Mutating a minibinder against a mycobacterial mRNA interferase

The starting design is a 76-residue minibinder that rests its first strand and second helix against the target, an mRNA interferase from Mycobacteriaceae.

Target sequence: MGRTGLIWRGEVYHVDLGQPIGHEPAFRRPAVVVSVDILNNGPGGLVVVVPITTAGYGLRSHVELEPASSGLGHTSYARCDQLRVVSVERLSSRQGMISPEQMQAIDQALRFVLDL

Starting binder sequence: MRPLKLSRDAKGDEKLAKRVVKQIKEAAKKIAKKSGHKVKAIVIPNGDFLSIYLSASDREAKKELIAKTFEINFNQ

The predicted pose of the binder on its target:
């Protein structure tokens, strides 16, 4: 099942990191879209996502996410130091949207990770 | 001086992967020559993805390398 429609910054999707390599496991996990909407819906077919995990380590590069509108089942963390450029084809069902406050925190974490 | 790690989906397309590798390495060489600083890009194929490691001895050179790398990744 793939996604349809437009992709917006701040949306949470399950991302399928499946691969043709026989020895590496396929990874499916939630991720938040952090690229700008012009690129998200542009002809290149790529987005930048930040994977989300349930483990919190208190790192400056990790942003706590509330389960509310994001579609997450419990408190989770966006690992901004593990950002990925992925094909839009890897995005499956839309889970929700993080809050503007959480997106601002991700912006700050990304500035830190990217030395901006 | 910590390397920034990125990954880029090449969708198992070997020609795309080789093109991206070449363009990123060429960009690092150009930035090194222009800036006079150490600038390095290591790109390793890993399944459908490219693992990209970017480093530089100068903060502005590193920012330029990162920006160019995203430009290359999105303009294939």
């Amino acid at each position: 099942m793939g996604r349809t429609g437009l992709i917006w910054r701040g949306e949470v999707y399950h991302v399928d990191l499946g691969q043709p390599i026989g020895h590496e496991p396929a990874f499916r996990r939630p991720a938040v879209v952090v690229s700008v909407d012009i690129l998200n819906n542009g002809p290149g077919g790529l987005v930048v996502v930040v994977p989300i995990t349930t483990a919190g380590y208190g790192l400056r590069s990790h942003v706590e996410l509330e389960p509310a509108s994001s579609g997450l089942g419990h408190t989770s963390y966006a690992r901004c130091d593990q950002l990925r450029v992925v094909s839009v084809e890897r995005l499956s069902s839309r889970q929700g949207m993080i809050s503007p406050e959480q997106m601002q925190a991700i912006d700050q974490a990304l500035r830190f990770v990217l030395d901006l | 001086m910590r390397p920034l790690k990125l990954s880029r989906d090449a969708k198992g397309d070997e020609k795309l992967a080789k093109r991206v590798v070449k363009q990123i390495k060429e960009a690092a060489k150009k930035i090194a020559k222009k800036s006079g600083h150490k600038v390095k890009a290591i790109v390793i194929p890993n399944g459908d993805f490219l693992s990209i490691y970017l480093s530089a001895s100068d903060r502005e050179a590193k920012k330029e390398l990162i920006a160019k790398t995203f430009e290359i990744n999105f303009n294939q």

The binder's first strand pairs with the target strand around V85, and its second helix reaches from target D115 to a nonpolar patch around target L46. Every structure and outcome here is computed, and none rests on a measurement. Below, target residues are always called such; all others belong to the binder.

1. What follows from G to L at position 47, a loop glycine with no stable hold on the target? Prediction: The candidate is predicted to bind worse, and the starting design stays. Its placement on the target is uncertain. The loop may need the backbone freedom of glycine.

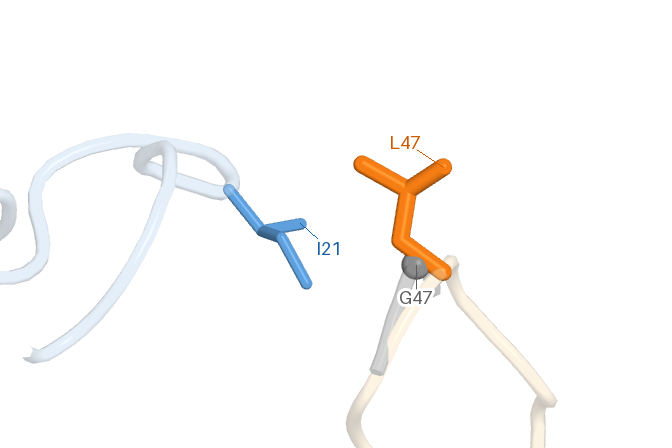
G to L at position 47 near target I21, with the old residue gray, the new one orange and target residues blue. Only one of the repeated predictions is pictured each time, with dashes for its possible hydrogen bonds; a bond that most other predictions lack is treated as absent in the text.

2. R59, in the second helix, lies against target D115 and forms a salt bridge with it. How does R to L at position 59 fare? Prediction: Predicted binding is essentially unchanged, and the mutation is not kept. L59 still touches target D115, while R2 and K62 gain salt bridges to it and R2 hydrogen-bonds to the backbone of target F112. These contacts may make up for the lost arginine.

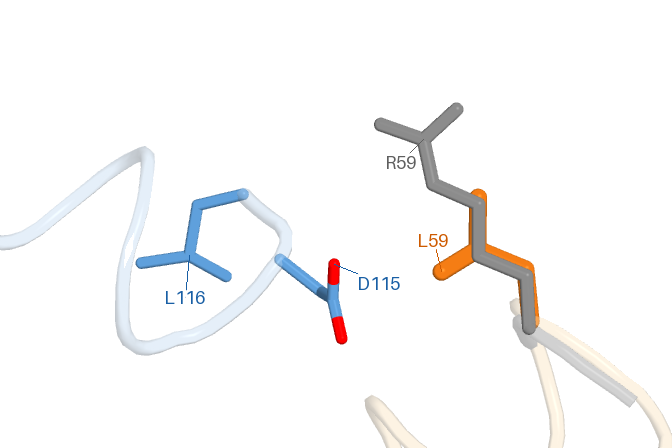
R to L at position 59, beside target D115 and L116.

3. What is the effect of F to V at position 70, where the second helix only grazes target V48, L83 and V85? Prediction: Predicted affinity is far lower, so F70 stays. No reliable bound arrangement emerges. Such light contacts hardly explain the loss, though the ring may help support the binder's own fold.

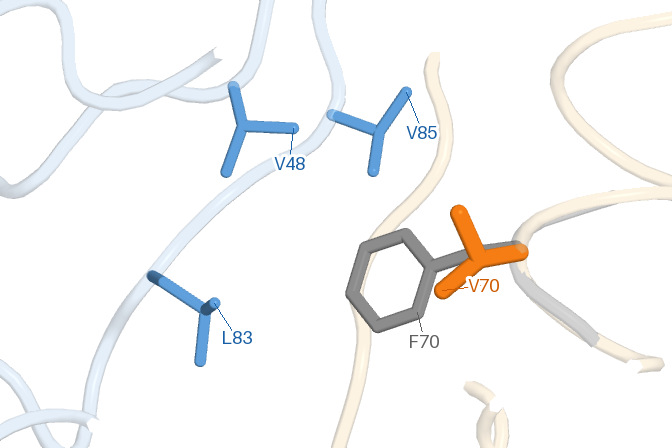
F to V at position 70, overlaid on the earlier design's pose, with target V48, L83 and V85.

4. Further along that helix, F74 sits against target L39, L46, V48 and V85. What does F to A at position 74 do? Prediction: It is predicted to weaken binding greatly and is dropped. The candidate cannot be placed with confidence. A methyl group probably covers too little of this nonpolar patch.

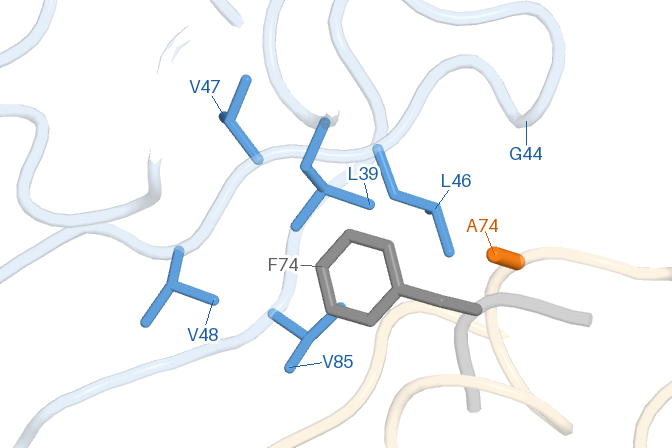
F to A at position 74, among target L39, L46, V48 and V85.

5. N46, in the second strand, just brushes target I21. Does N to H at position 46 change the picture? Prediction: The candidate is about level by the score and is not adopted. H46 touches target P20 and I21 and hydrogen-bonds to the backbone of target Q19 and P20. S7 and K63 also gain hydrogen bonds to the target backbone. Such bonds may do little more than replace those made with water.

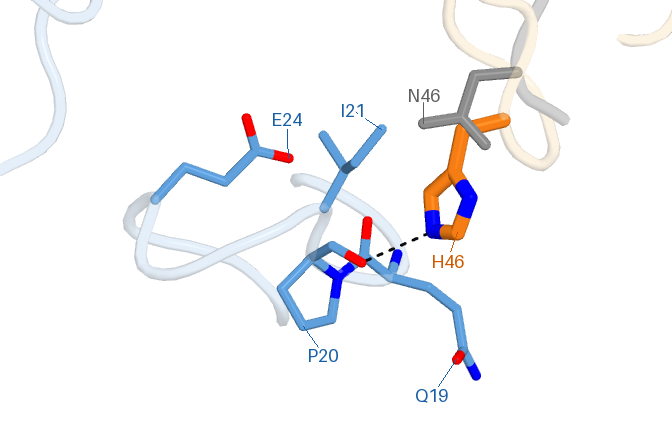
N to H at position 46, facing target Q19, P20, I21 and E24.

6. D9, in the first strand, pairs its backbone with target V85, touches target V86, hydrogen-bonds to the backbone of target S87 and forms a salt bridge with target R90. What comes of D to V at position 9? Prediction: Predicted binding is sharply reduced, and D9 remains. The modelled complex is unreliable, plausibly because valine offers neither the charge nor the hydrogen-bond acceptors of a carboxylate.

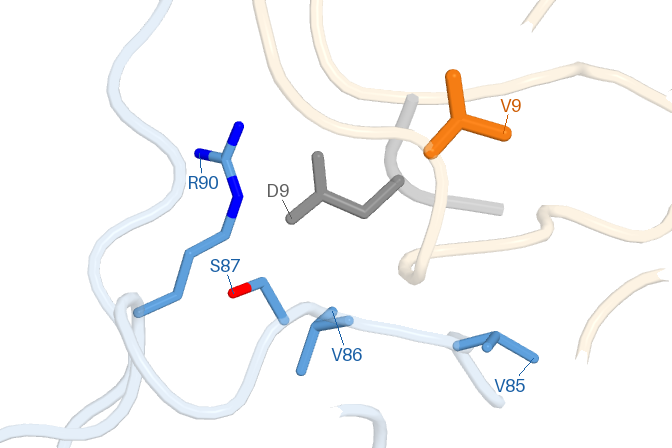
D to V at position 9, overlaid on the earlier design's pose, with target V85, V86, S87 and R90.

7. How about R to P at position 59, again replacing the arginine paired with target D115? Prediction: Predicted affinity is about the same, and the starting design stands. P59 makes no lasting contact with the target. Together with the leucine result, this suggests that the salt bridge from this position is dispensable.

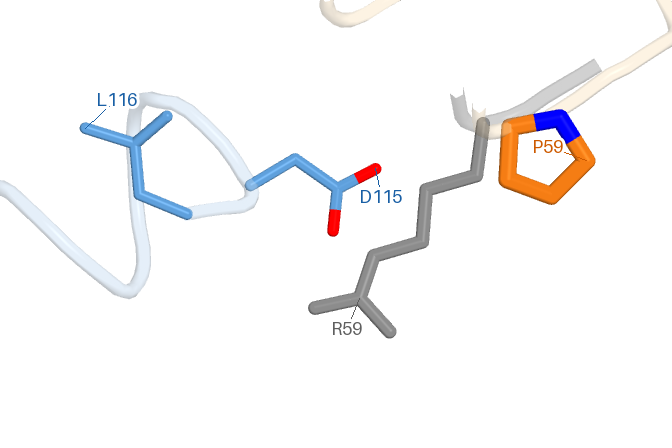
R to P at position 59, near target D115 and L116.

8. In the second helix, K63 leans on target L116, and F70 skims target V48, L83 and V85. What happens with K to L at position 63 plus F to A at position 70? Prediction: The pair is far inferior by the score, and neither is kept. No dependable complex results. Shrinking F70 was already costly and could be enough, but the share of each mutation is unknown.

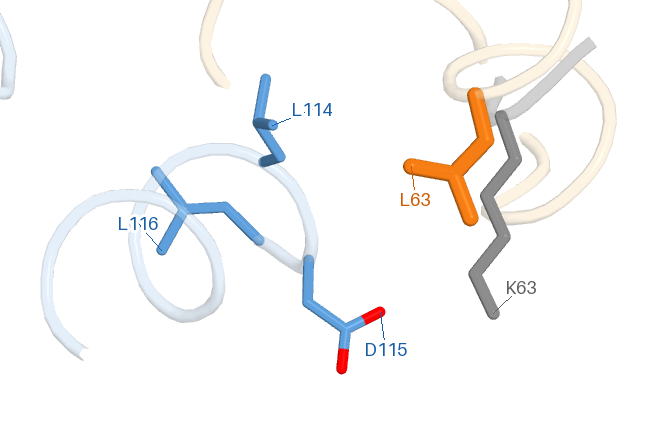
K to L at position 63, with target L114, D115 and L116.

9. L6, in the first strand, touches target L83, while F74 covers the patch around target L46. Where do L to W at position 6 and F to L at position 74 lead? Prediction: This candidate is predicted to bind much worse and is set aside. Its position on the target is unresolved. Tryptophan may crowd the strand, leucine may underfill the patch, or both.

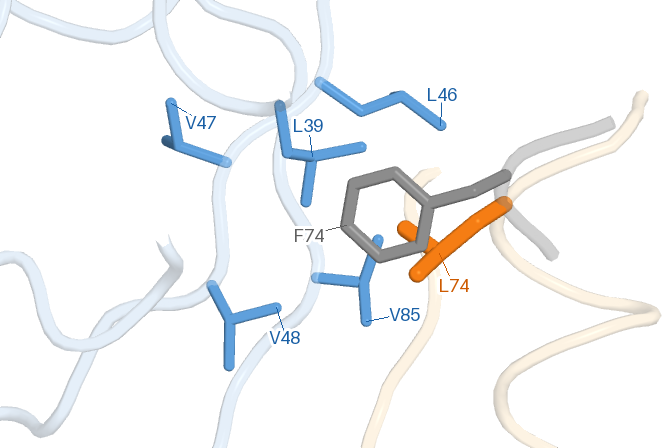
F to L at position 74, among target L39, L46, V47, V48 and V85.

10. What does K to W at position 63 do by itself, replacing the lysine that rests on target L116? Prediction: Predicted affinity is much lower, so lysine stays. The binder finds no convincing placement. A bulky neutral ring may be a poor substitute for a flexible positive side chain near acidic target D115.

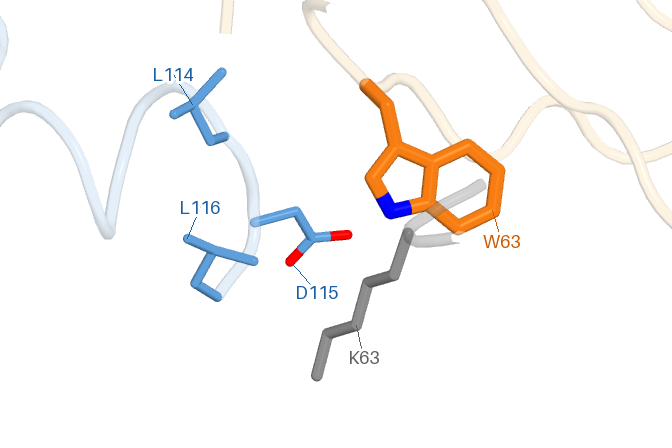
K to W at position 63, overlaid on the earlier design's pose, with target L114, D115 and L116.

11. S7, in the first strand, touches and hydrogen-bonds to target R84, and pairs its backbone with target V85. What follows from S to E at position 7? Prediction: Predicted binding is improved, making this the best design so far. E7 forms a salt bridge with target R84 and pairs with the backbone of both target L83 and V85. Elsewhere, K62 gains a salt bridge to target D115 and K11 loses contact with target S87. Matching charges and longer strand pairing are likely contributors.

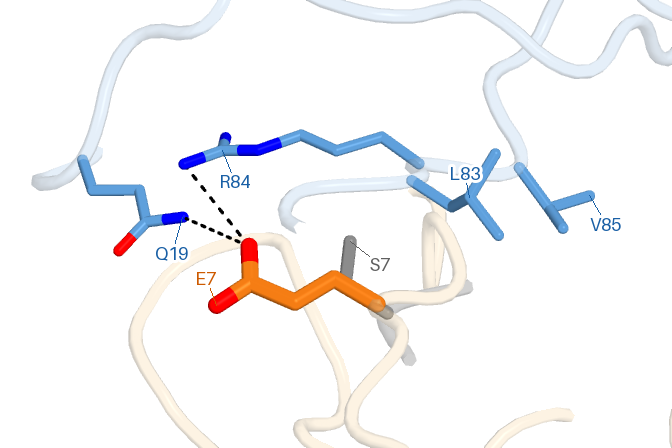
S to E at position 7, with target Q19, L83, R84 and V85.

12. With E7 in place, how does R to K at position 8 fare, where the first strand's arginine lies against target V85? Prediction: The mutation is predicted to weaken binding severely and is discarded. No trustworthy bound structure is available to explain why. Since lysine keeps the charge, the broader shape of arginine may be what matters.

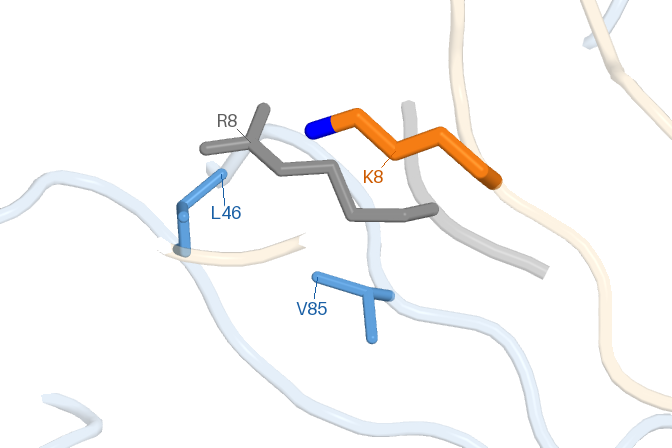
R to K at position 8, near target L46 and V85.

13. And what of R to Y at position 8, replacing that same arginine on target V85? Prediction: The candidate is predicted to bind better, and Y8 joins E7 in the best design so far. Tyrosine keeps the contact with target V85 and R59 settles against target D115, although E7 loses its salt bridge to target R84. A flat ring may cover the valine better than arginine's flat but charged tip, and slender lysine least well.

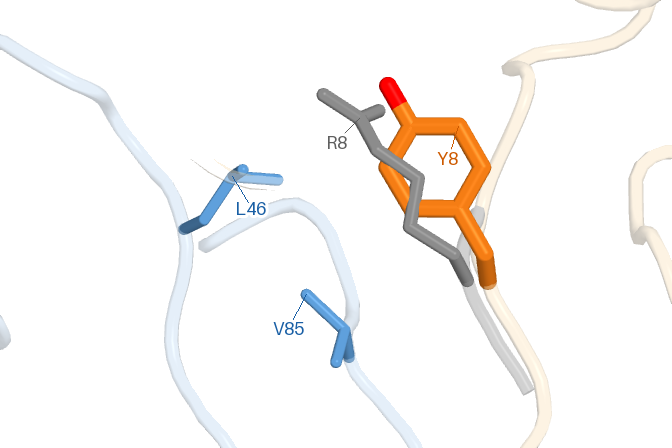
R to Y at position 8, near target L46 and V85.

14. In this design, L4 of the first strand touches target L114, and F49 of the third touches target L17, V86 and R90. What results from L to F at position 4 with F to W at position 49? Prediction: Predicted binding is reduced, and both are dropped. F4 adds contacts with target L83 and V113, while W49 reaches target R84 and hydrogen-bonds to the backbone of target L17. L6 meets target V85, and the salt bridge to target D115 passes from K62 to R59. The added contacts do not explain the loss; either larger side chain might introduce strain.

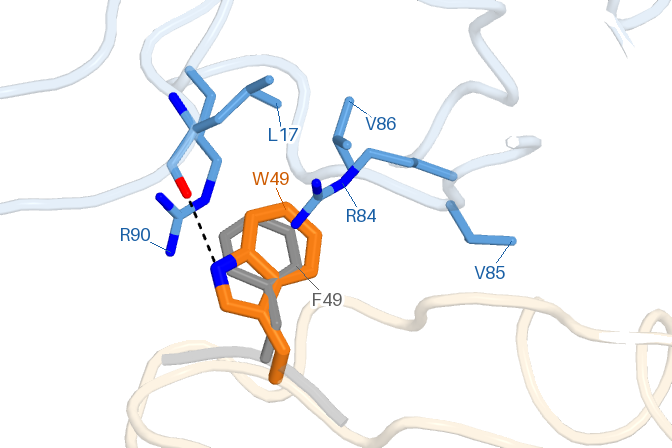
F to W at position 49, with target L17, R84, V85, V86 and R90.

15. K68, in the second helix, has no persistent contact with the target. What is the effect of K to E at position 68? Prediction: The candidate is far inferior by the score, so K68 is retained. E68 does not engage the target either, so contacts give no explanation. Reversing the charge might disturb the binder's own helix or fold.

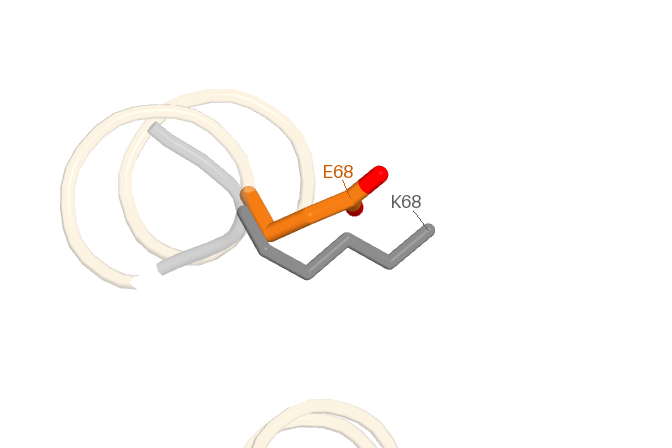
K to E at position 68, with no target residue near enough to draw.

16. K63 now rests against target D115 and L116. How does K to N at position 63 turn out? Prediction: Predicted affinity is far lower, and the mutation is not kept. N63 hydrogen-bonds to the backbone of target D115 but loses the packing that lysine provided. As with the other replacements here, the loss of a long, positively charged side chain may be responsible.

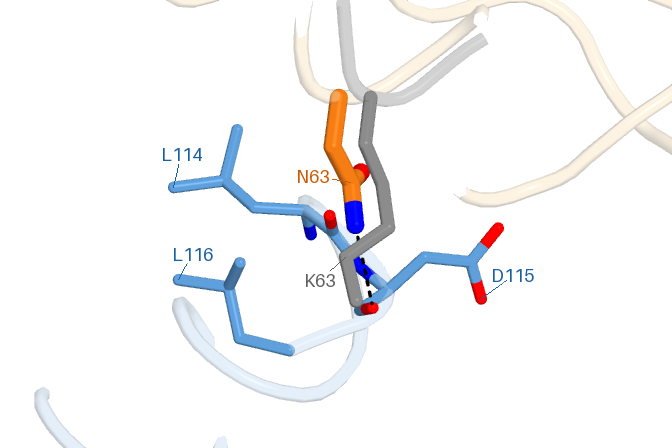
K to N at position 63, with target L114, D115 and L116.

17. Near the end of the second helix, E71 has no regular target contact and N73 lightly meets target L46 and V85. What comes of E to Y at position 71 with N to L at position 73? Prediction: Together they are predicted to strengthen binding, and both are carried forward. L73 sits against target V85, Y71 still has no stable partner on the target, and K62 packs against target D115. Leucine plausibly suits the nonpolar surface better than asparagine, but neither mutation can be credited alone.

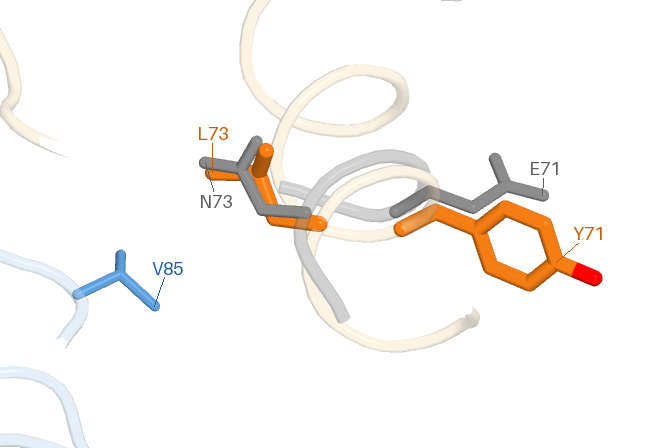
E to Y at position 71 and N to L at position 73, with target V85.

The best design overall is candidate 17, which carries E7, Y8, Y71 and L73. It is predicted to bind far better than the starting design, and its interface is modelled with confidence.

Final binder sequence: MRPLKLEYDAKGDEKLAKRVVKQIKEAAKKIAKKSGHKVKAIVIPNGDFLSIYLSASDREAKKELIAKTFYILFNQ

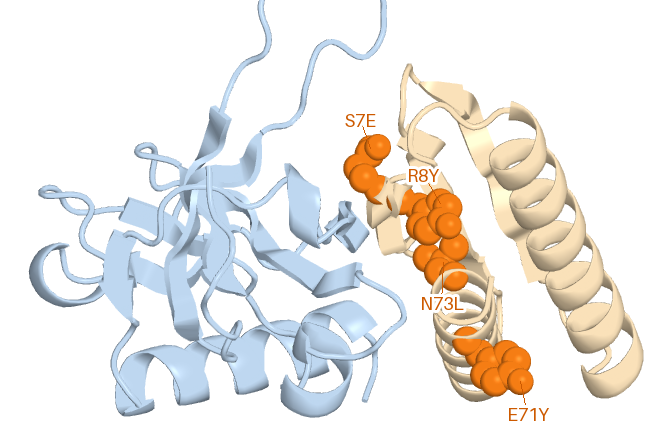
The whole final complex, with the target pale blue, the binder pale orange and the side chains that differ from the start as orange spheres.

For this target, the predictions favor a binder strand that pairs with the backbone of target L83 and V85 through positions 7 and 9. Acidic side chains suit both: D9 engages target S87 and R90, and E7 lies against target R84, though its salt bridge does not persist. L4 and L6 add nonpolar contacts with target L114 and L83, while D48 and F49 also meet target R90.

They also favor broad nonpolar cover around target V85, supplied by aromatic rings at positions 8, 70 and 74, with F74 reaching target L39, L46 and V48. Leucine at position 73 joins this cluster, though it is tested only alongside Y71. Near target D115, lysine is preferred at position 63, whereas position 59 tolerates losing its charge.

The predictions argue against shrinking F70 or F74, removing the carboxylate of D9, replacing K63, or placing lysine at position 8, leucine at position 47 or glutamate at position 68. Extra contacts alone are a poor guide: histidine at position 46 brings no predicted gain, and enlarging positions 4 and 49 together lowers predicted affinity.